User: The target is a membrane protein from Micromonosporaceae.

Target sequence: MILLTFAIVQAGLFYFAQSIALGAATQGVSAGRGYQADAAAGQRRASNFLNSVGVGLDDPQVTVIRTATEIRVTVTGHAVSVLPGLTWTVTKTAHGPIERPTTP

Starting binder: SDEEALRDLLAFIEGFRGKVEKQLAKVQAENPDDEGDKANQREDIALSKAEIALLSALISLVEASIVAVQNN

Predicted structure:
């Protein structure tokens, strides 16, 4: 019973951390994919989301790679752990195309 | 003991829910002027409420596990 209870709680916390990381990455893509946007816009939006949530993902790191055709936002961090000595690393990446103006 | 470990886990999750409740109250107390910042606030509130709901469900699970251990 006890091991199962701890495992379920840990899985719930890990799932929650994954959802936060993906949400942040998705918001970074949304902000950073604009034609005149840049990687810093994506970084600011993802970081602001993580700061506003404030819990659930420890030591978050945001990496944004923007090319001529796409943007990729990767969010990494650690889920809250109820088991001492164990580290639950979370990595989620979102990507999308860069908006393009219509050309004749 | 098993019960003692489960009660420690319960206290931890209750504490974590308390932290999320504090953060929610802080976010709700903000009064952003920009429409983009207002939209971000609404999303943060919705996420925090979902967090509290999940943590409340985990608390209920741990409470049930304590009862099961007590009846053994």
């Amino acid at each position: 019973m006890i091991l199962l209870t701890f495992a379920i709680v840990q899985a719930g916390l890990f799932y929650f951390a994954q959802s936060i990381a993906l949400g942040a990455a998705t918001q970074g893509v949304s902000a950073g994919r604009g034609y005149q946007a840049d990687a810093a816009a994506g970084q600011r939006r993802a970081s602001n989301f993580l700061n506003s949530v404030g819990v659930g993902l420890d030591d978050p790191q945001v990496t944004v790679i923007r090319t001529a055709t796409e943007i990729r936002v990767t969010v990494t961090g650690h889920a809250v752990s109820v088991l001492p000595g164990l580290t639950w690393t979370v990595t989620k990446t979102a990507h999308g195309p860069i908006e393009r103006p219509t050309t004749p | 003991s098993d019960e003692e470990a489960l009660r420690d886990l319960l206290a931890f999750i209750e504490g974590f829910r308390g932290k999320v409740e504090k953060q929610l109250a802080k976010v709700q107390a903000e009064n952003p002027d920009d429409e983009g910042d207002k939209a971000n606030q609404r999303e943060d509130i919705a996420l925090s409420k979902a967090e509290i709901a999940l943590l409340s469900a985990l608390i209920s699970l741990v409470e049930a596990s304590i009862v099961a251990v007590q009846n053994n």

Every structure and binding outcome here is a prediction, not a measurement.

In the first trial, what does L47R+E51D do to the binder?

Reply: The pair is predicted to strengthen binding greatly and gives us the working design. The starting binder cannot be placed reliably on the target. Now its second helix docks, with R47 against target G23, and D51 touching target F16 and hydrogen-bonding to target S19. Because the swaps come together, neither takes the credit alone.

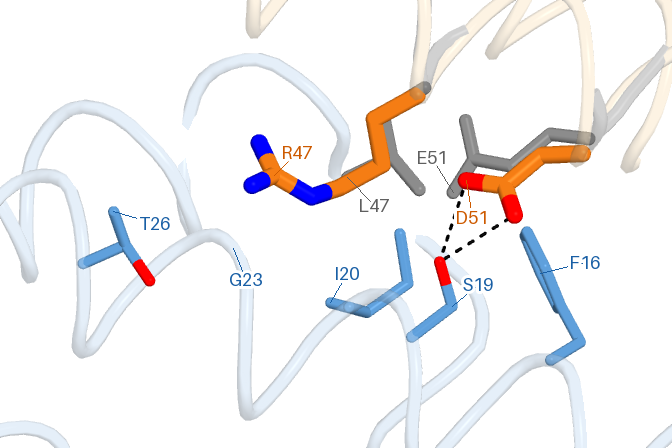
L47R+E51D near target F16, S19 and G23, with the old binder laid onto the new pose, old side chains gray, new ones orange and target residues blue. The close-ups each come from a single predicted structure, whose polar contacts are dashed; the text goes by what most predictions agree on, which may be fewer bonds.

User: What about D51Q?

Reply: It scores far below the working design, so D51 stays. Glutamine still rests on target F16 but loses the hydrogen bond to target S19. The shorter, charged aspartate may fit better beside that hydroxyl.

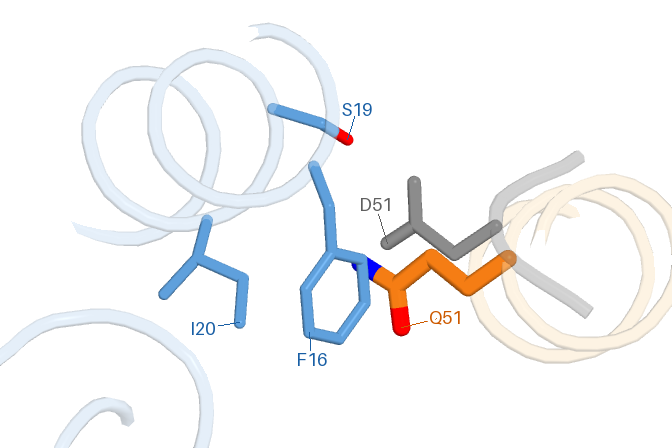
D51Q beside target F16, S19 and I20.

User: And L58Y, further along the second helix?

Reply: This swap is predicted to be very damaging and is dropped. Binder L58 lies against target G12, whereas the tyrosine variant has no dependable docking. Glycine lets a neighbouring helix come close, probably leaving too little room for a large ring.

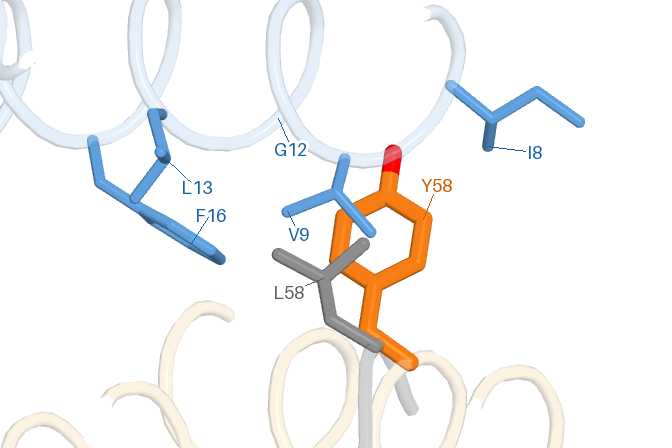
L58Y with target I8, V9, G12 and L13.

User: How does I13L fare in the first helix?

Reply: It is expected to reduce affinity, so I13 remains. Both side chains meet target V9, and the contacts do not explain the difference.

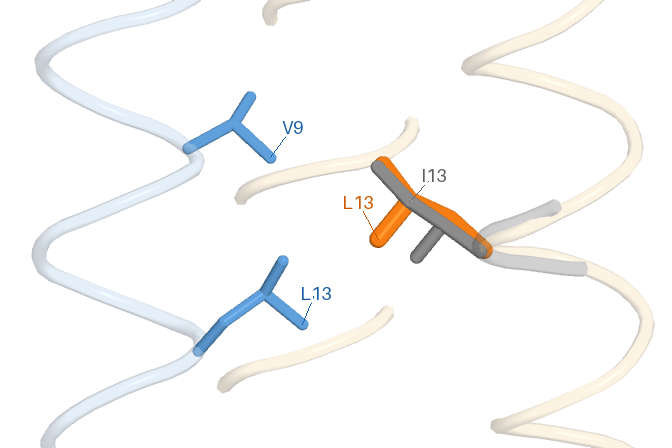
I13L near target V9 and L13.

User: What happens with D37E?

Reply: It scores above the working design and is carried forward. In the second helix, D37 only grazes target R45, while E37 forms a salt bridge with it. The extra methylene likely brings the negative charge within reach of the arginine.

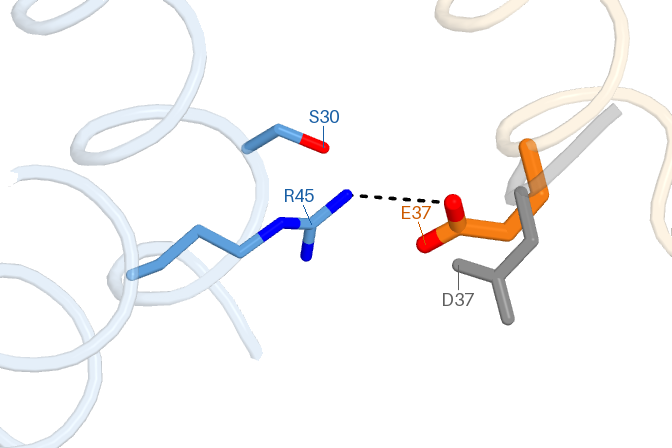
D37E with target S30 and R45.

User: And D2F, at the start of the first helix?

Reply: The swap is predicted to weaken binding and is set aside. Aspartate and phenylalanine both lean on target I2, so the larger hydrophobic group finds no new partner. The contacts give no clear reason for the loss.

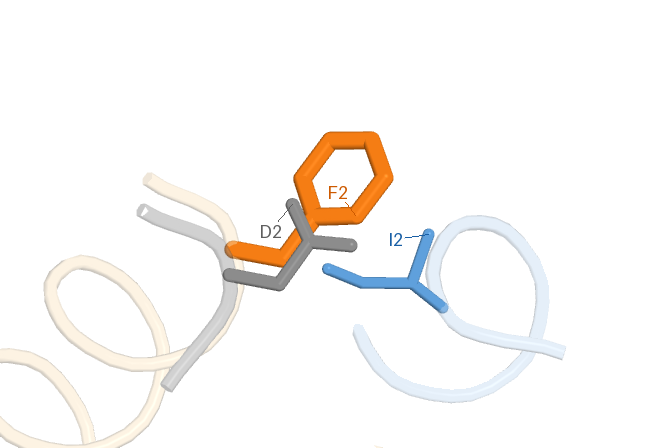
D2F beside target I2.

User: What does E37V+D51Q do?

Reply: Together they are expected to reduce affinity sharply, and neither is kept. V37 gives up the salt bridge to target R45 and has no lasting contact. Elsewhere, binder Q23 loses its hydrogen bond to target S52, and binder L61 leaves target T5. Q51 touches target F16 and this time keeps the bond to target S19, so losing that bond may not fully explain glutamine's earlier result.

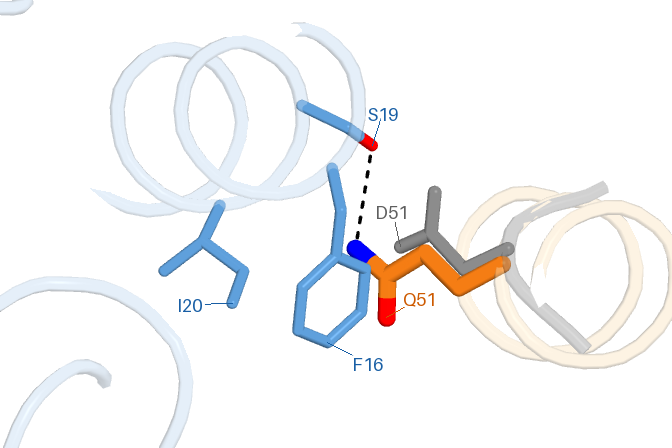
The D51Q swap of this pair, with target F16, S19 and I20.

User: What about E37L alone?

Reply: It scores below the working design, which retains E37. Like valine, leucine cannot pair with target R45 and makes no stable contact. This suggests the position needs charge as well as reach.

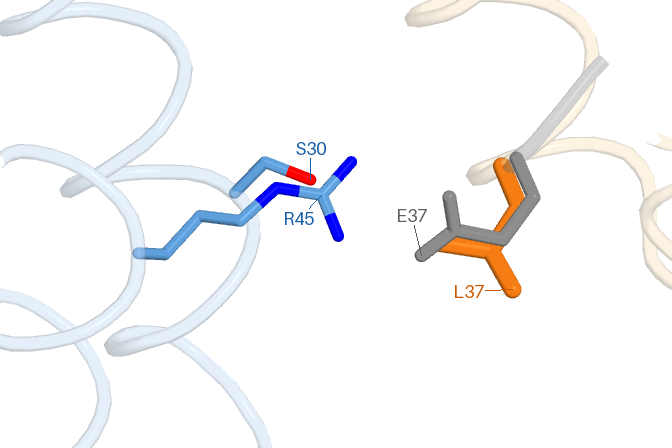
E37L near target S30 and R45.

User: How does I13L do with E37 in place?

Reply: Again it is predicted to weaken binding, and I13 stays. Either residue contacts target V9. The repeat hints that isoleucine's branching fits better, though the contacts cannot confirm it.

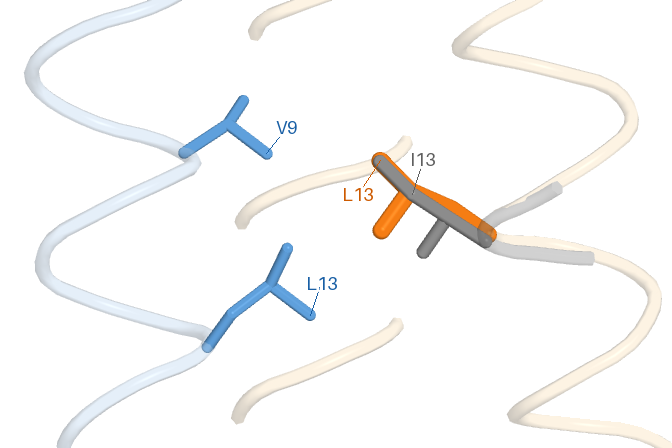
I13L alongside target V9 and L13.

User: And D2M?

Reply: Methionine is predicted to be damaging, so D2 is retained. The contact with target I2 persists. Binder L58 gains target I8 and binder V69 gains target I2, while binder L9 loses target V82. The binder may shift a little, and added contacts evidently need not mean a better fit.

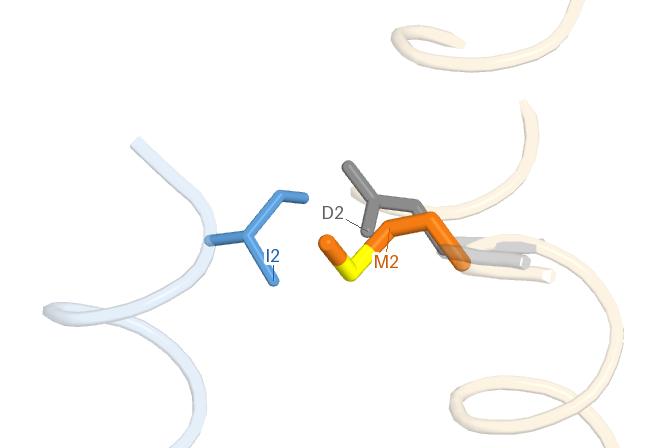
D2M next to target I2.

User: What comes of L61D in the second helix?

Reply: It is predicted to be tolerated, scoring about level with the working design, which keeps L61. Leucine nestles against target T5 and I8, whereas aspartate only brushes them. That packing seems to contribute little.

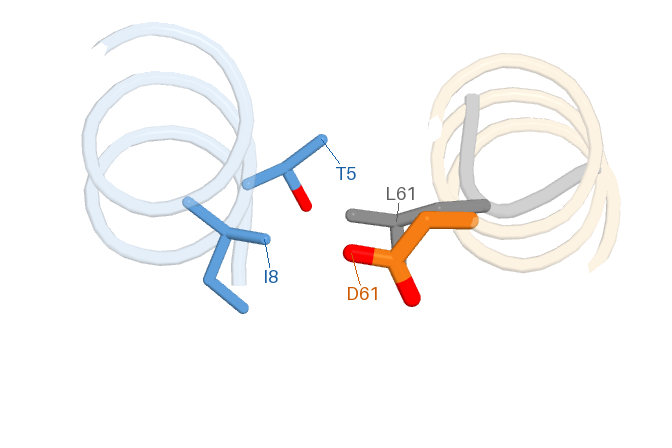
L61D with target T5 and I8.

User: What about R47Q?

Reply: This is predicted to weaken binding greatly, so R47 stays. Arginine lies along target S19 and G23, which glutamine hardly reaches. With no salt bridge to the target involved, arginine's value may lie in a long side chain that covers these small residues.

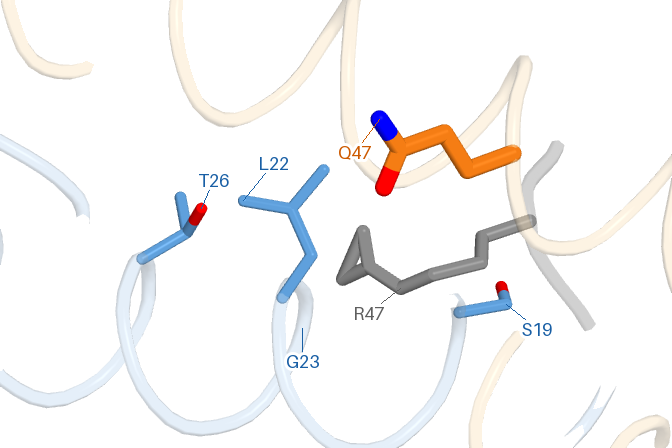
R47Q near target S19, L22 and G23.

User: And D44G, about a turn earlier?

Reply: It is expected to enhance affinity and joins the working design. D44 hydrogen-bonds to target Q27. Glycine makes no lasting contact, but binder N40 now bonds to that glutamine instead. Removing the aspartate may allow a more favorable pairing, despite glycine's usual cost in a helix.

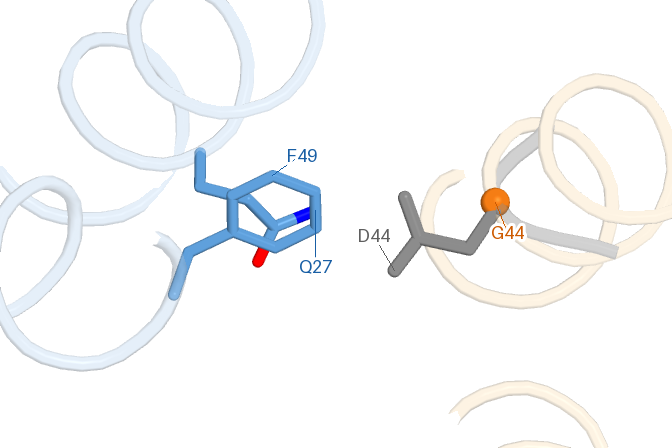
D44G with target Q27 and F49.

User: How does L58H fare?

Reply: It scores far below the working design and is discarded. Leucine's fit against target G12 gives way to a complex that cannot be modelled with confidence. As with tyrosine, a rigid ring with a polar group probably suits this close approach poorly.

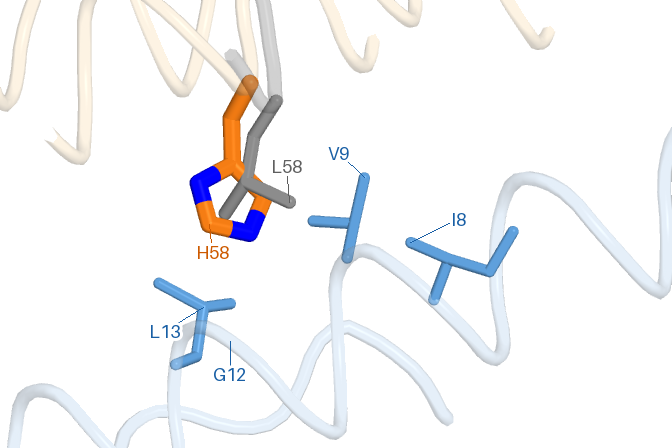
L58H among target I8, V9, G12 and L13.

User: What does F12L do in the first helix?

Reply: The swap is predicted to be advantageous and is adopted. F12 presses against target V80, while L12 only skims target V80 and V82. Lighter contact does not by itself explain the gain, though a smaller side chain might let its neighbours settle.

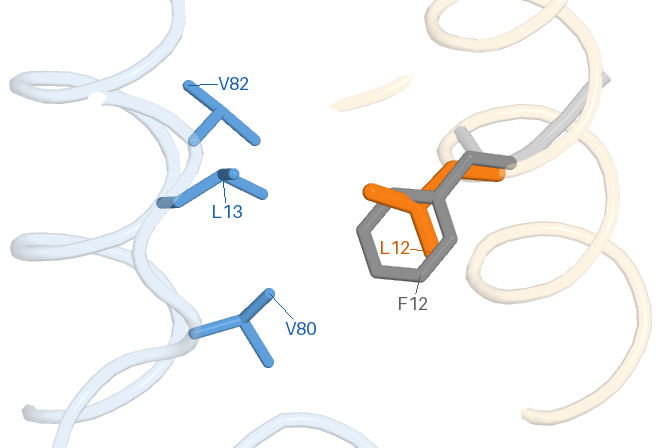
F12L near target L13, V80 and V82.

User: And V20I, in the same helix?

Reply: It is expected to leave affinity about unchanged, so V20 remains. Both residues sit against target F16, and the extra carbon reaches nothing new.

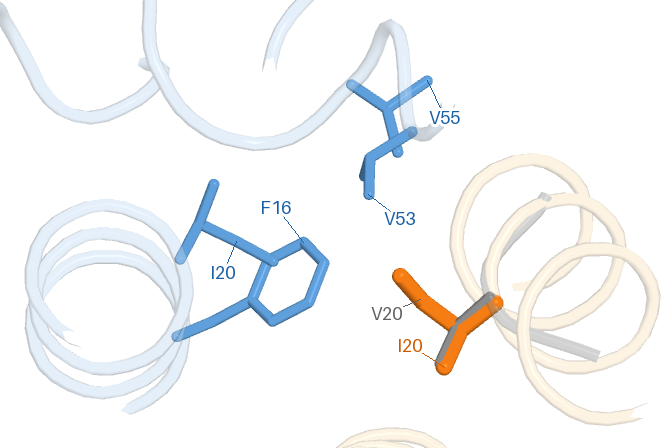
V20I with target F16, I20, V53 and V55.

User: Which design is best overall?

Reply: The one carrying F12L+D37E+D44G+L47R+E51D. It scores far above the start and has a confidently predicted interface.

Final binder: SDEEALRDLLALIEGFRGKVEKQLAKVQAENPDDEGEKANQREGIARSKADIALLSALISLVEASIVAVQNN

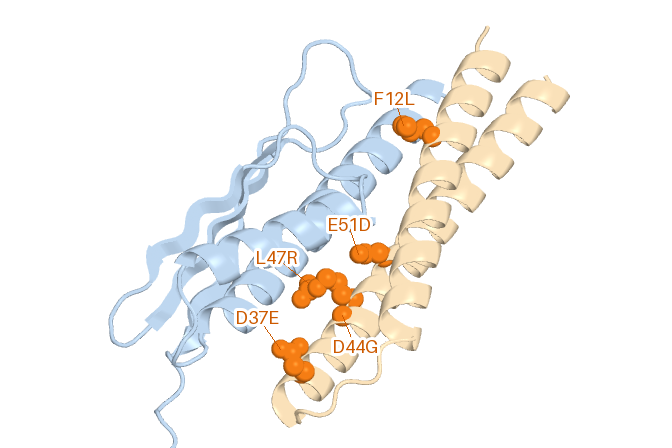
The whole final complex, with the target pale blue, the binder pale orange and side chains that differ from the start as orange spheres.

User: What does this target want from a binder?

Reply: The predictions favor two helices sharing a hydrophobic face. In the first, binder L6, L9 and I13 cover target I2, F6 and V9. Binder F16 and V20, with L54 and L55 from the second, surround target F16. Shape appears to matter: isoleucine is preferred to leucine at binder position 13, and leucine suits position 58, opposite target G12.

Beyond that face, they favor a long arginine at binder position 47 over target L22 and G23, a short aspartate at 51 for target S19, and a glutamate at 37 reaching target R45 and S30. Binder Q23, N40 and S65 add hydrogen bonds to target S52, Q27 and T5, respectively. Less bulk is favored at binder positions 12 and 44, while 20 accepts isoleucine and 61 accepts aspartate.

On the binder, the predictions argue against polar rings at 58, glutamine at 47 or 51, and hydrophobic replacements for D2 or E37.